# Fitting a helical minibinder to glucosamine-1-phosphate N-acetyltransferase

A phenylalanine in a loop is the landmark of this site on glucosamine-1-phosphate N-acetyltransferase from Pseudomonadota. Around it lies a mixture of nonpolar side chains, charged groups and accessible backbone, and facing it is a helical minibinder of 63 residues. Every binding outcome here comes from a predicted interface, so results and structures alike are computed, not measured.

Target sequence: MGDNISWPTLAVILAAGQGTRMRSQLPKVMHPVGNRPLLGHVLAAVEAAGIEQVAVVLGAGSRPVADYLQRVAPTARLFTQHEQLGTAHALLAARVALQAHEQGCVLVLFGDSPLISPQTLLQLRQTLIDGAAVAVAGFHTQHPGPYGRLLVEEGRLLAIREAKDASPQELAVGFCNGGVMGLRADTCLWLLERIDNQNAQGEYYLTDAVAMANSAGLQVTAVEVDEDDVLGVNDREQLHAAEQLFQQRRRQAVMQSGVSLMAADTVFFSADTQLASDVCIEPCVVFGPGVSVGSGVRVDAFSRLENIRLEQPLNEGVRHA

Starting binder: MDIREILKELLYELAKRYLKQRGRGGGISSDQLQIFMDWADKASIDDLIKMIILLIEKIMRNR

Predicted structure:
Amino acid sequence: MGDNISWPTLAVILAAGQGTRMRSQLPKVMHPVGNRPLLGHVLAAVEAAGIEQVAVVLGAGSRPVADYLQRVAPTARLFTQHEQLGTAHALLAARVALQAHEQGCVLVLFGDSPLISPQTLLQLRQTLIDGAAVAVAGFHTQHPGPYGRLLVEEGRLLAIREAKDASPQELAVGFCNGGVMGLRADTCLWLLERIDNQNAQGEYYLTDAVAMANSAGLQVTAVEVDEDDVLGVNDREQLHAAEQLFQQRRRQAVMQSGVSLMAADTVFFSADTQLASDVCIEPCVVFGPGVSVGSGVRVDAFSRLENIRLEQPLNEGVRHA
Amino acid sequence: MDIREILKELLYELAKRYLKQRGRGGGISSDQLQIFMDWADKASIDDLIKMIILLIEKIMRNR
Repeated sequence: MGDNISWPTLAVILAAGQGTRMRSQLPKVMHPVGNRPLLGHVLAAVEAAGIEQVAVVLGAGSRPVADYLQRVAPTARLFTQHEQLGTAHALLAARVALQAHEQGCVLVLFGDSPLISPQTLLQLRQTLIDGAAVAVAGFHTQHPGPYGRLLVEEGRLLAIREAKDASPQELAVGFCNGGVMGLRADTCLWLLERIDNQNAQGEYYLTDAVAMANSAGLQVTAVEVDEDDVLGVNDREQLHAAEQLFQQRRRQAVMQSGVSLMAADTVFFSADTQLASDVCIEPCVVFGPGVSVGSGVRVDAFSRLENIRLEQPLNEGVRHA
Repeated sequence: MDIREILKELLYELAKRYLKQRGRGGGISSDQLQIFMDWADKASIDDLIKMIILLIEKIMRNR
């Protein structure tokens, strides 16, 4: 029986997309949510999941992304996808890392999914430990739209059907591909090398690994996750939606940690904001990068803070009965 | 004009006065005041009153 402790894990983050719908000179994964690049959120989730081996696949000419990675993830291995030939092609750019990772799990993430949780990564890993060769994060939605459909039968994920290729019956399926995938390390390259580009886009789709694994008699499992956790950012409207979700989650988390927000909807956090318990935040406070607030501090309404440590010892004068 | 509108108008004027009184008001954008008033549109009467009291206290302490 497999042992959780002995399953080494490699995270491969695909960050090679051009991001043309952002209409920006800045690479897509460098756009900020909570003053942190999209890619930075994905890296933080990988770190919080305890995954130490990281590879990142970049597009050609991605110097700002590479410079960022040298600062925040200097041990990550960097690879380049030189042509936009699909997600399986992108993953194969990291072939050297995949070849060296012979045991355990490979988790494949996108650099444009900033709300991915470490819990989702651990669920995928556990599913592989439990016997799956391929695990796919899926979510339920009332509005499947352009999402790939997860075709499940008796607990088995049979295929990921791209919306463009789906029959009318398949289009009605409300269980959709979240984009995050786990593959058993000893099977990953074997599957990737058999994927072809015979499809409407002429691309090598990582999602074809599902059908390939099923044809080989391997176990393929879908893992149910929250739709918000796998939100992808491809345009400015989706970037705005990701910011709103980030702020909503941060507000809830800080209140649960013992912080009072007098008018929560008016307070905006950075990803790196640090607040001790018993902090009170008055309305319309904006936390720019690099702010920490010590216990018992009251942050004045309409403050815009950046690169500052607000500390005062908790004292009896602050805590009137 | 109902009680809610009166409280919101008072709150708006107090916020403007507090921001002016802090000096270097260039650090507070019109966007922050708009966000504050958007909150006030949804806030309970109790919360409006609590915020009015808070702003009065801040204005009086900074004299």

The landmark is target Phe302. At the start, the binder's first helix meets it with Tyr18 and Leu19, while Arg22 hydrogen-bonds to the backbone of target Ala301. The second helix lays Gln32, Ile35, Phe36 and Trp39 across a surface that includes target Thr266, Phe268, Cys284 and Phe302. The third supplies Met51, Leu54 and Lys58, the last forming salt bridges with target Glu282 and Asp300.

Each round tests a substitution against the best design so far, and the change is carried forward only if it ranks better.

## The first helix and the flanks of the second

Round 1 makes the substitution A15E in the first helix, and the design ranks worse. Binder Ala15 only grazes target Phe302, and the glutamate variant cannot be placed on the target with confidence. A larger, charged side chain is probably hard to accommodate beside an aromatic ring, where it would give up water without gaining a partner.

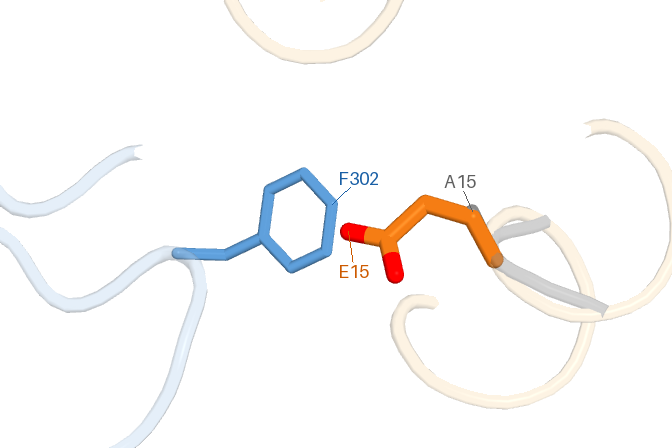
A15E is overlaid on the earlier pose near target Phe302, with the old side chain in gray, the new one in orange and the target's residues in blue. The close-ups each come from a single predicted structure, whose polar contacts are dashed; the text counts only contacts that most of the models share.

In round 2, K42H has a neutral predicted effect. Neither lysine nor histidine keeps a lasting contact with the target from this position in the second helix, so Lys42 stays.

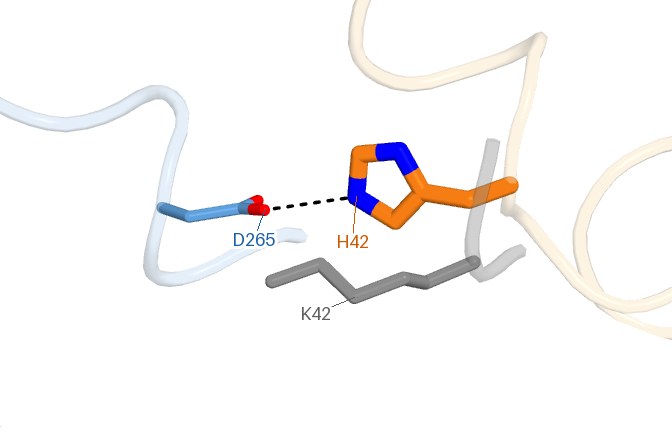
K42H is shown with target Asp265.

Round 3 tries L19M, which ranks about the same. Methionine rests against target Phe302 as leucine does, and binder Arg22 picks up a salt bridge to target Asp300 and a hydrogen bond to Ser303. Either nonpolar side chain seems adequate beside the ring, and the added polar contacts bring no evident benefit.

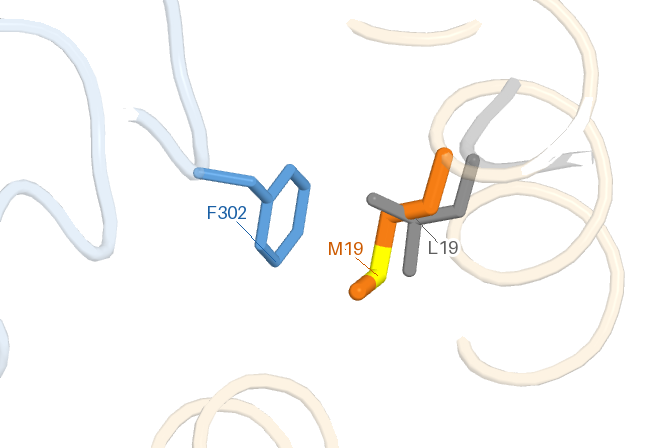
L19M is shown beside target Phe302.

With S29V in round 4, the ranking is essentially unchanged. Neither serine nor valine engages the target steadily from this early part of the second helix. Binder Arg24 gains a hydrogen bond to the backbone of target Phe302, but the substitution is not kept.

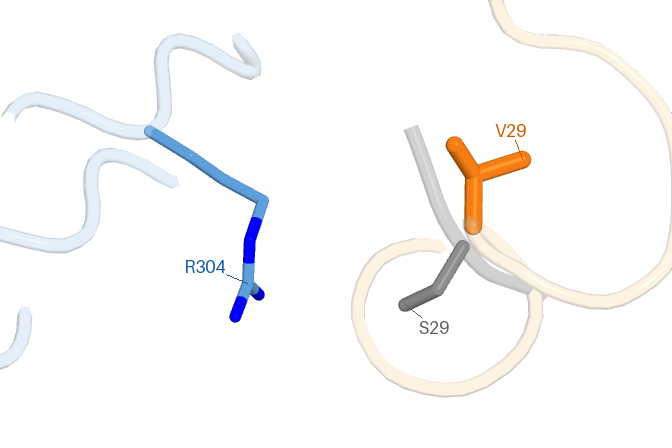
S29V appears with target Arg304.

## Along the second helix

Round 5 introduces F36Y, and the predicted effect is negative. Binder Phe36 sits against target Pro283, Cys284 and Phe302, whereas the tyrosine variant has no reliable modelled position on the target. The only chemical difference is a hydroxyl, which suggests that this largely nonpolar spot lacks either the room or a hydrogen-bond partner for it.

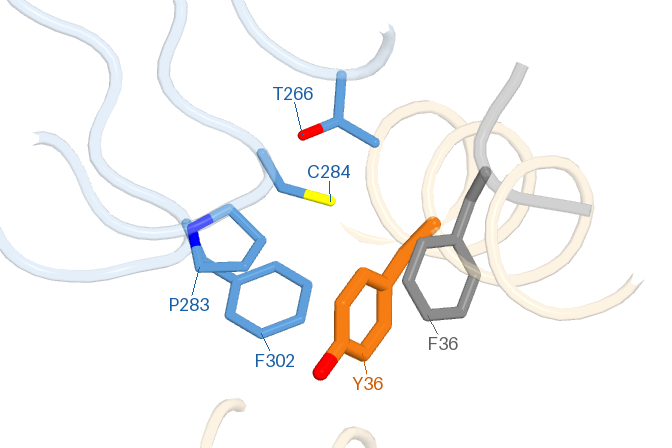
F36Y is shown among target Thr266, Pro283, Cys284 and Phe302.

G27E, in round 6, ranks level with the best design so far. Position 27 makes no consistent target contact as glycine or as glutamate. The hydrogen bond from binder Tyr18 to target Asp300 disappears without apparent cost, hinting that the design depends little on it.

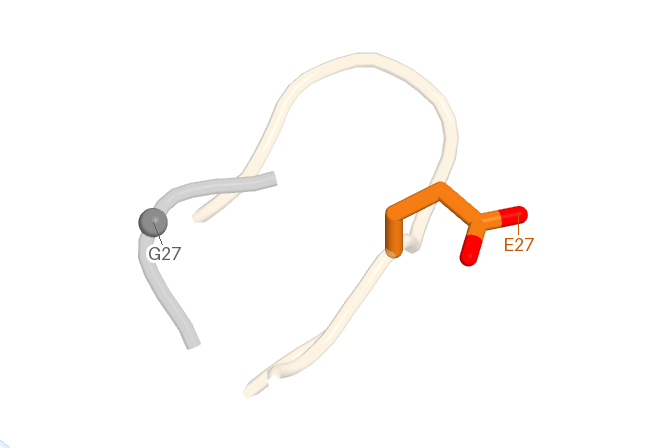
G27E is shown with the old binder overlaid on the new pose and no target residue near enough to draw.

The design ranks worse in round 7, with W39L. Binder Trp39 covers target Ala263 and Thr266, and with leucine the prediction no longer settles on a trustworthy arrangement. Leucine is also hydrophobic, but it probably cannot span the surface reached by the broad indole ring. Trp39 is retained.

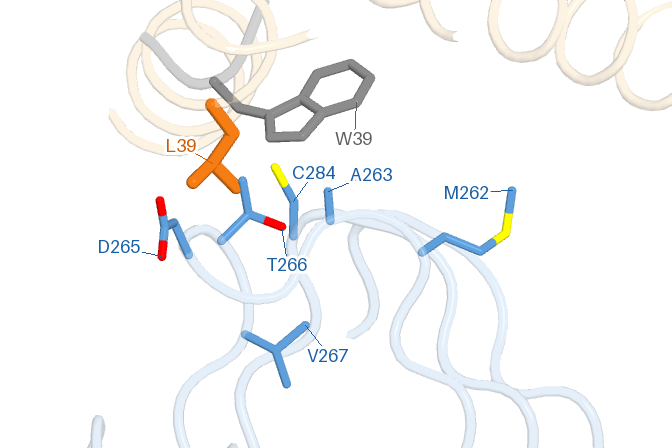
W39L is overlaid on the earlier pose, near target Met262, Ala263, Thr266 and Cys284.

Round 8 tests I28F, with a neutral result. Neither isoleucine nor phenylalanine holds a contact with the target here. Extra hydrophobic area presumably offers little when it has nothing to lie against.

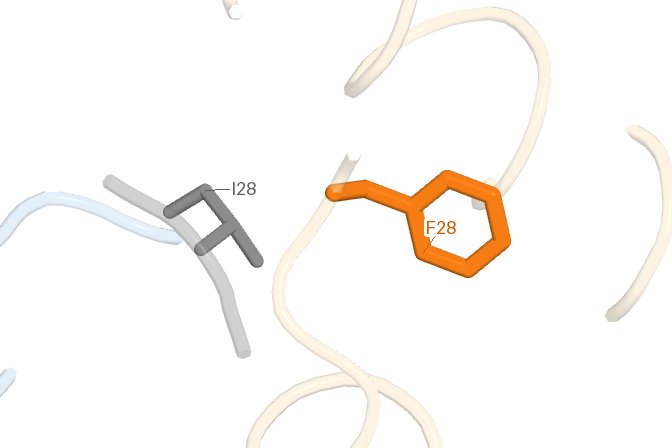
I28F is shown with the old binder superposed on the new pose and no target residue within drawing range.

In round 9, the predicted effect of Q32F is positive. Binder Gln32 hydrogen-bonds to the backbone of target Cys284 and leans on Phe302 and Arg304. Phenylalanine gives up that bond and sets its ring against target Cys284, Phe302 and Ser303. Elsewhere, binder Arg22 gains a salt bridge to target Asp300, binder Ile35 reaches target Cys284, and binder Lys58 lies against target Glu282.

A reasonable inference is that nonpolar packing in this spot is worth more than the glutamine's hydrogen bond, which must compete with water. Phe32 is carried forward.

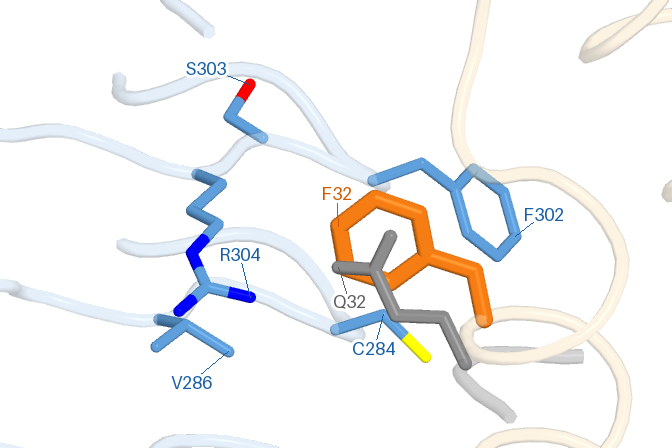
Q32F is shown with target Cys284, Val286, Phe302, Ser303 and Arg304, with the old binder overlaid on the new pose.

Round 10 adds I35M to that design, and the ranking holds steady. Methionine touches the same target residues as isoleucine: Thr266, Phe268 and Cys284. The patch appears to accept a branched or an unbranched nonpolar side chain, and Ile35 stays.

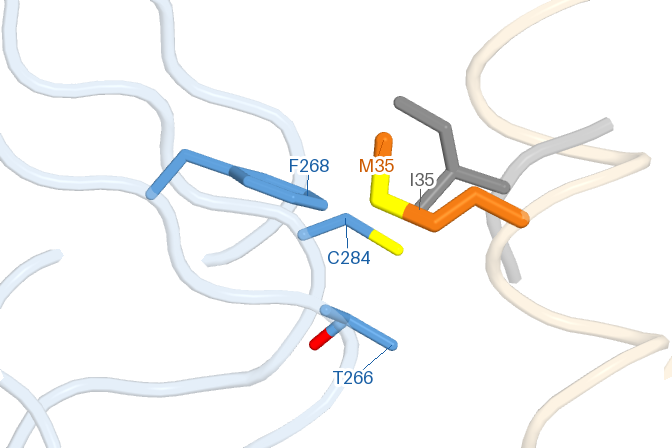
I35M is shown against target Thr266, Phe268 and Cys284.

F36L ranks better in round 11. Where phenylalanine meets target Pro283, Cys284 and Phe302, the smaller leucine keeps only Cys284. In the binder's third helix, however, Leu55 now reaches target Phe302, and Lys58 trades its packing against target Glu282 for Ala301.

Less bulk at position 36 may let neighbouring side chains settle onto the target. That reading also fits the negative effect of the larger tyrosine, although F36Y is tested without Phe32 present. Leu36 is kept, a reminder that a residue can touch less while the design as a whole improves.

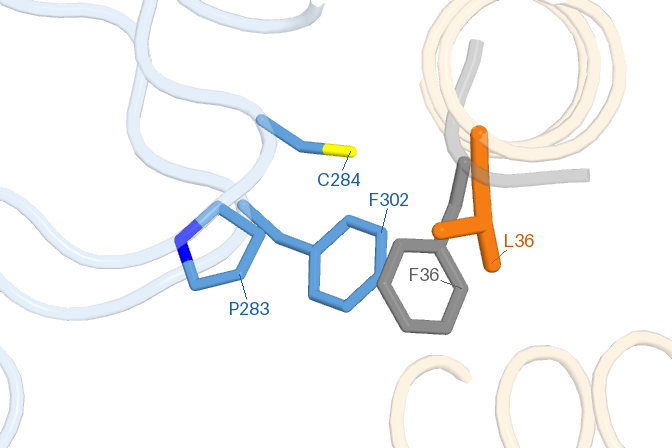
F36L is shown with target Pro283, Cys284 and Phe302.

## The third helix

Round 12 makes L54F, and the predicted effect is strongly positive. In the best design so far, binder Leu54 contacts target Met262 and Pro283. Phenylalanine keeps both and extends to Glu282 and Ala301. Meanwhile, binder Trp39 loses touch with target Ala263, as does binder Lys58 with target Ala301.

Aromatic rings generally pack well against methionine and proline, and this one probably fills space that leucine leaves open, outweighing the losses nearby. Phe54 joins Phe32 and Leu36.

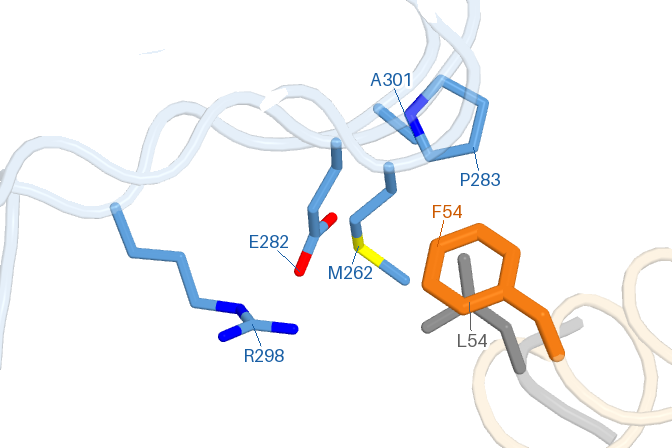
L54F is shown among target Met262, Glu282, Pro283, Arg298 and Ala301.

K50E leaves the ranking about where it is in round 13. Position 50 lies a helical turn from binder Phe54, yet neither lysine nor glutamate forms a stable contact with the target. That may be why even a charge reversal matters so little, and Lys50 remains.

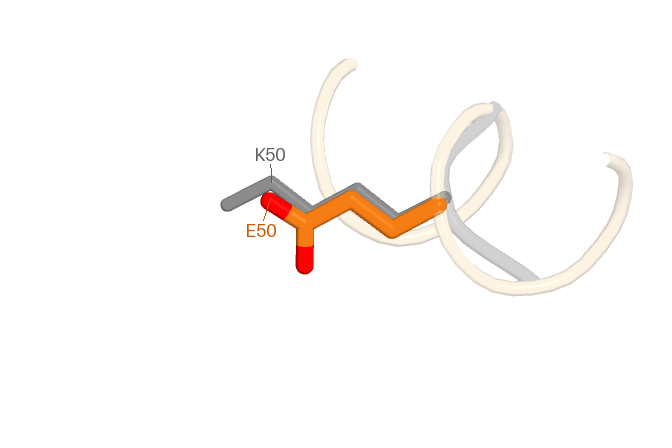
K50E is shown with no target residue close enough to include.

## Around the Phe302 loop and at the binder's edge

Round 14 applies L19M to the updated design, and the predicted effect is again neutral. Both side chains lie against target Phe302. Binder Ala15 and Leu36 also come into contact with that ring, and binder Tyr18 hydrogen-bonds to target Asp300. As in round 3, additional contacts do not translate into a better ranking, so leucine stays.

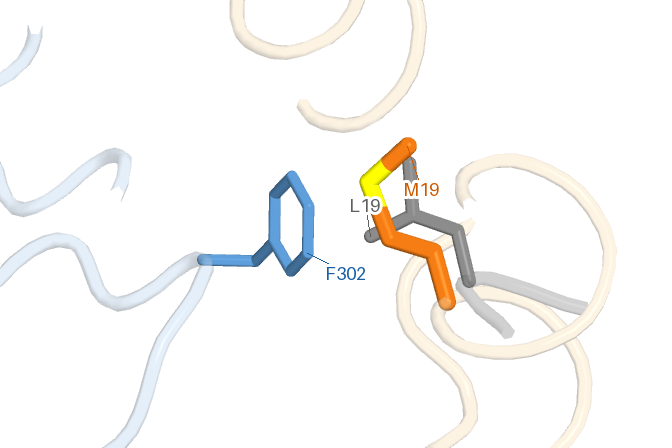
L19M is drawn next to target Phe302.

In round 15, R22P ranks worse. From the first helix, binder Arg22 hydrogen-bonds to the backbone of target Ala301 and Ala321, while proline makes no persistent contact. Proline lacks arginine's reach and its hydrogen-bond donors, and it also tends to disrupt helices. Either could account for the result, and this substitution cannot separate them.

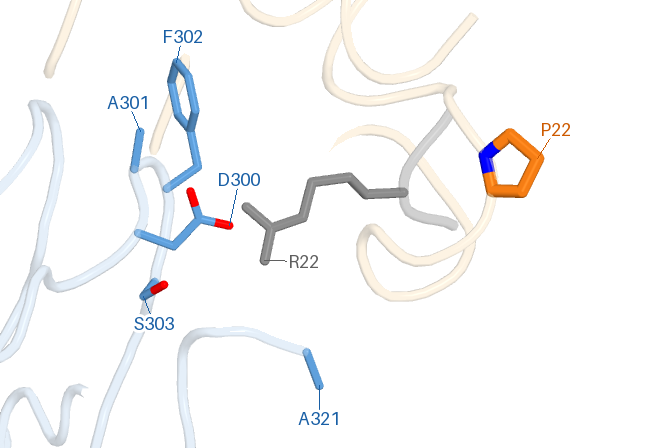
R22P is shown with target Asp300, Ala301, Phe302, Ser303 and Ala321.

Round 16 brings M60I and no appreciable change in rank. Near the end of the third helix, neither residue maintains contact with the target. Binder Arg22 loses its hydrogen bond to the backbone of target Ala301, suggesting that the cost of R22P involves more than that bond alone. Met60 is retained.

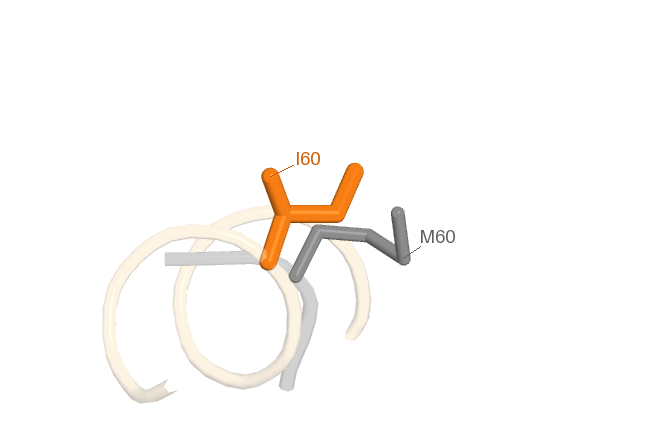
M60I is shown with no target residue near enough to appear.

With F32Y in round 17, the design ranks far worse. Binder Phe32 nestles against target Cys284, Phe302, Ser303 and Arg304. Tyrosine still meets Phe302 and Ser303 and forms a hydrogen bond to the backbone of Arg304, but its packing against Cys284 and Arg304 is gone.

Accommodating the hydroxyl may shift the ring out of its favoured seat. Both glutamine and tyrosine offer a hydrogen bond to the target backbone from this position, and both rank below phenylalanine, which stays.

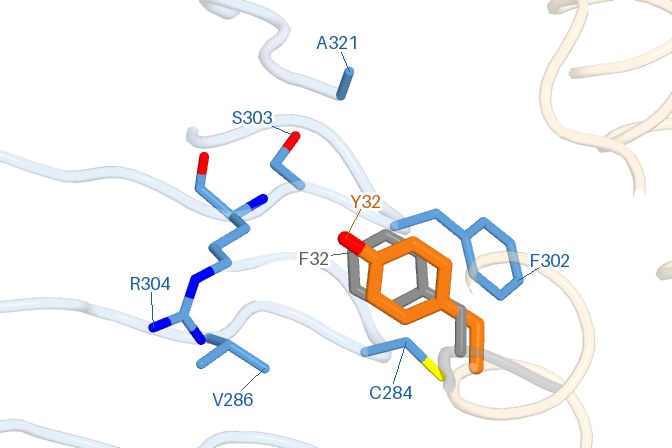
F32Y is shown among target Cys284, Val286, Phe302, Ser303, Arg304 and Ala321.

## The interface as a whole

The best design overall carries Q32F/F36L/L54F. It ranks far better than the starting binder, and its interface is predicted with confidence.

Final binder: MDIREILKELLYELAKRYLKQRGRGGGISSDFLQILMDWADKASIDDLIKMIIFLIEKIMRNR

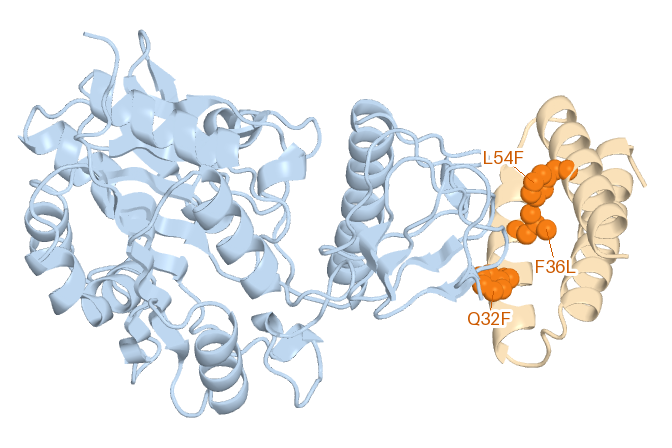
The final complex is shown with the target in pale blue, the binder in pale orange and the side chains of Q32F/F36L/L54F as orange spheres.

The predictions favour a nonpolar centre with side chains sized to their places. Binder position 32 does best with phenylalanine against target Cys284 and Phe302, and position 54 with phenylalanine over target Met262 and Pro283. Alongside Phe32, position 36 prefers the smaller leucine. Position 39 favours tryptophan over leucine at target Thr266. Positions 19 and 35 are more tolerant, accepting methionine in place of leucine and isoleucine respectively, and binder Tyr18 and Leu55 complete the packing around target Phe302.

Polar contacts border this centre in the model. Binder Arg22 and Arg24 hydrogen-bond to the target backbone, binder Asp31 pairs with target Arg304, and binder Lys58 pairs with target Glu282 and Asp300. Of these positions, only 22 is tested directly.

The predictions argue against glutamate at binder position 15, proline at 22, tyrosine at 32 or 36, and leucine at 39. Substitutions at positions without lasting target contact make little difference. For better predicted binding, they favour refining the nonpolar fit around target Phe302, Cys284 and Pro283 while keeping the polar border in place.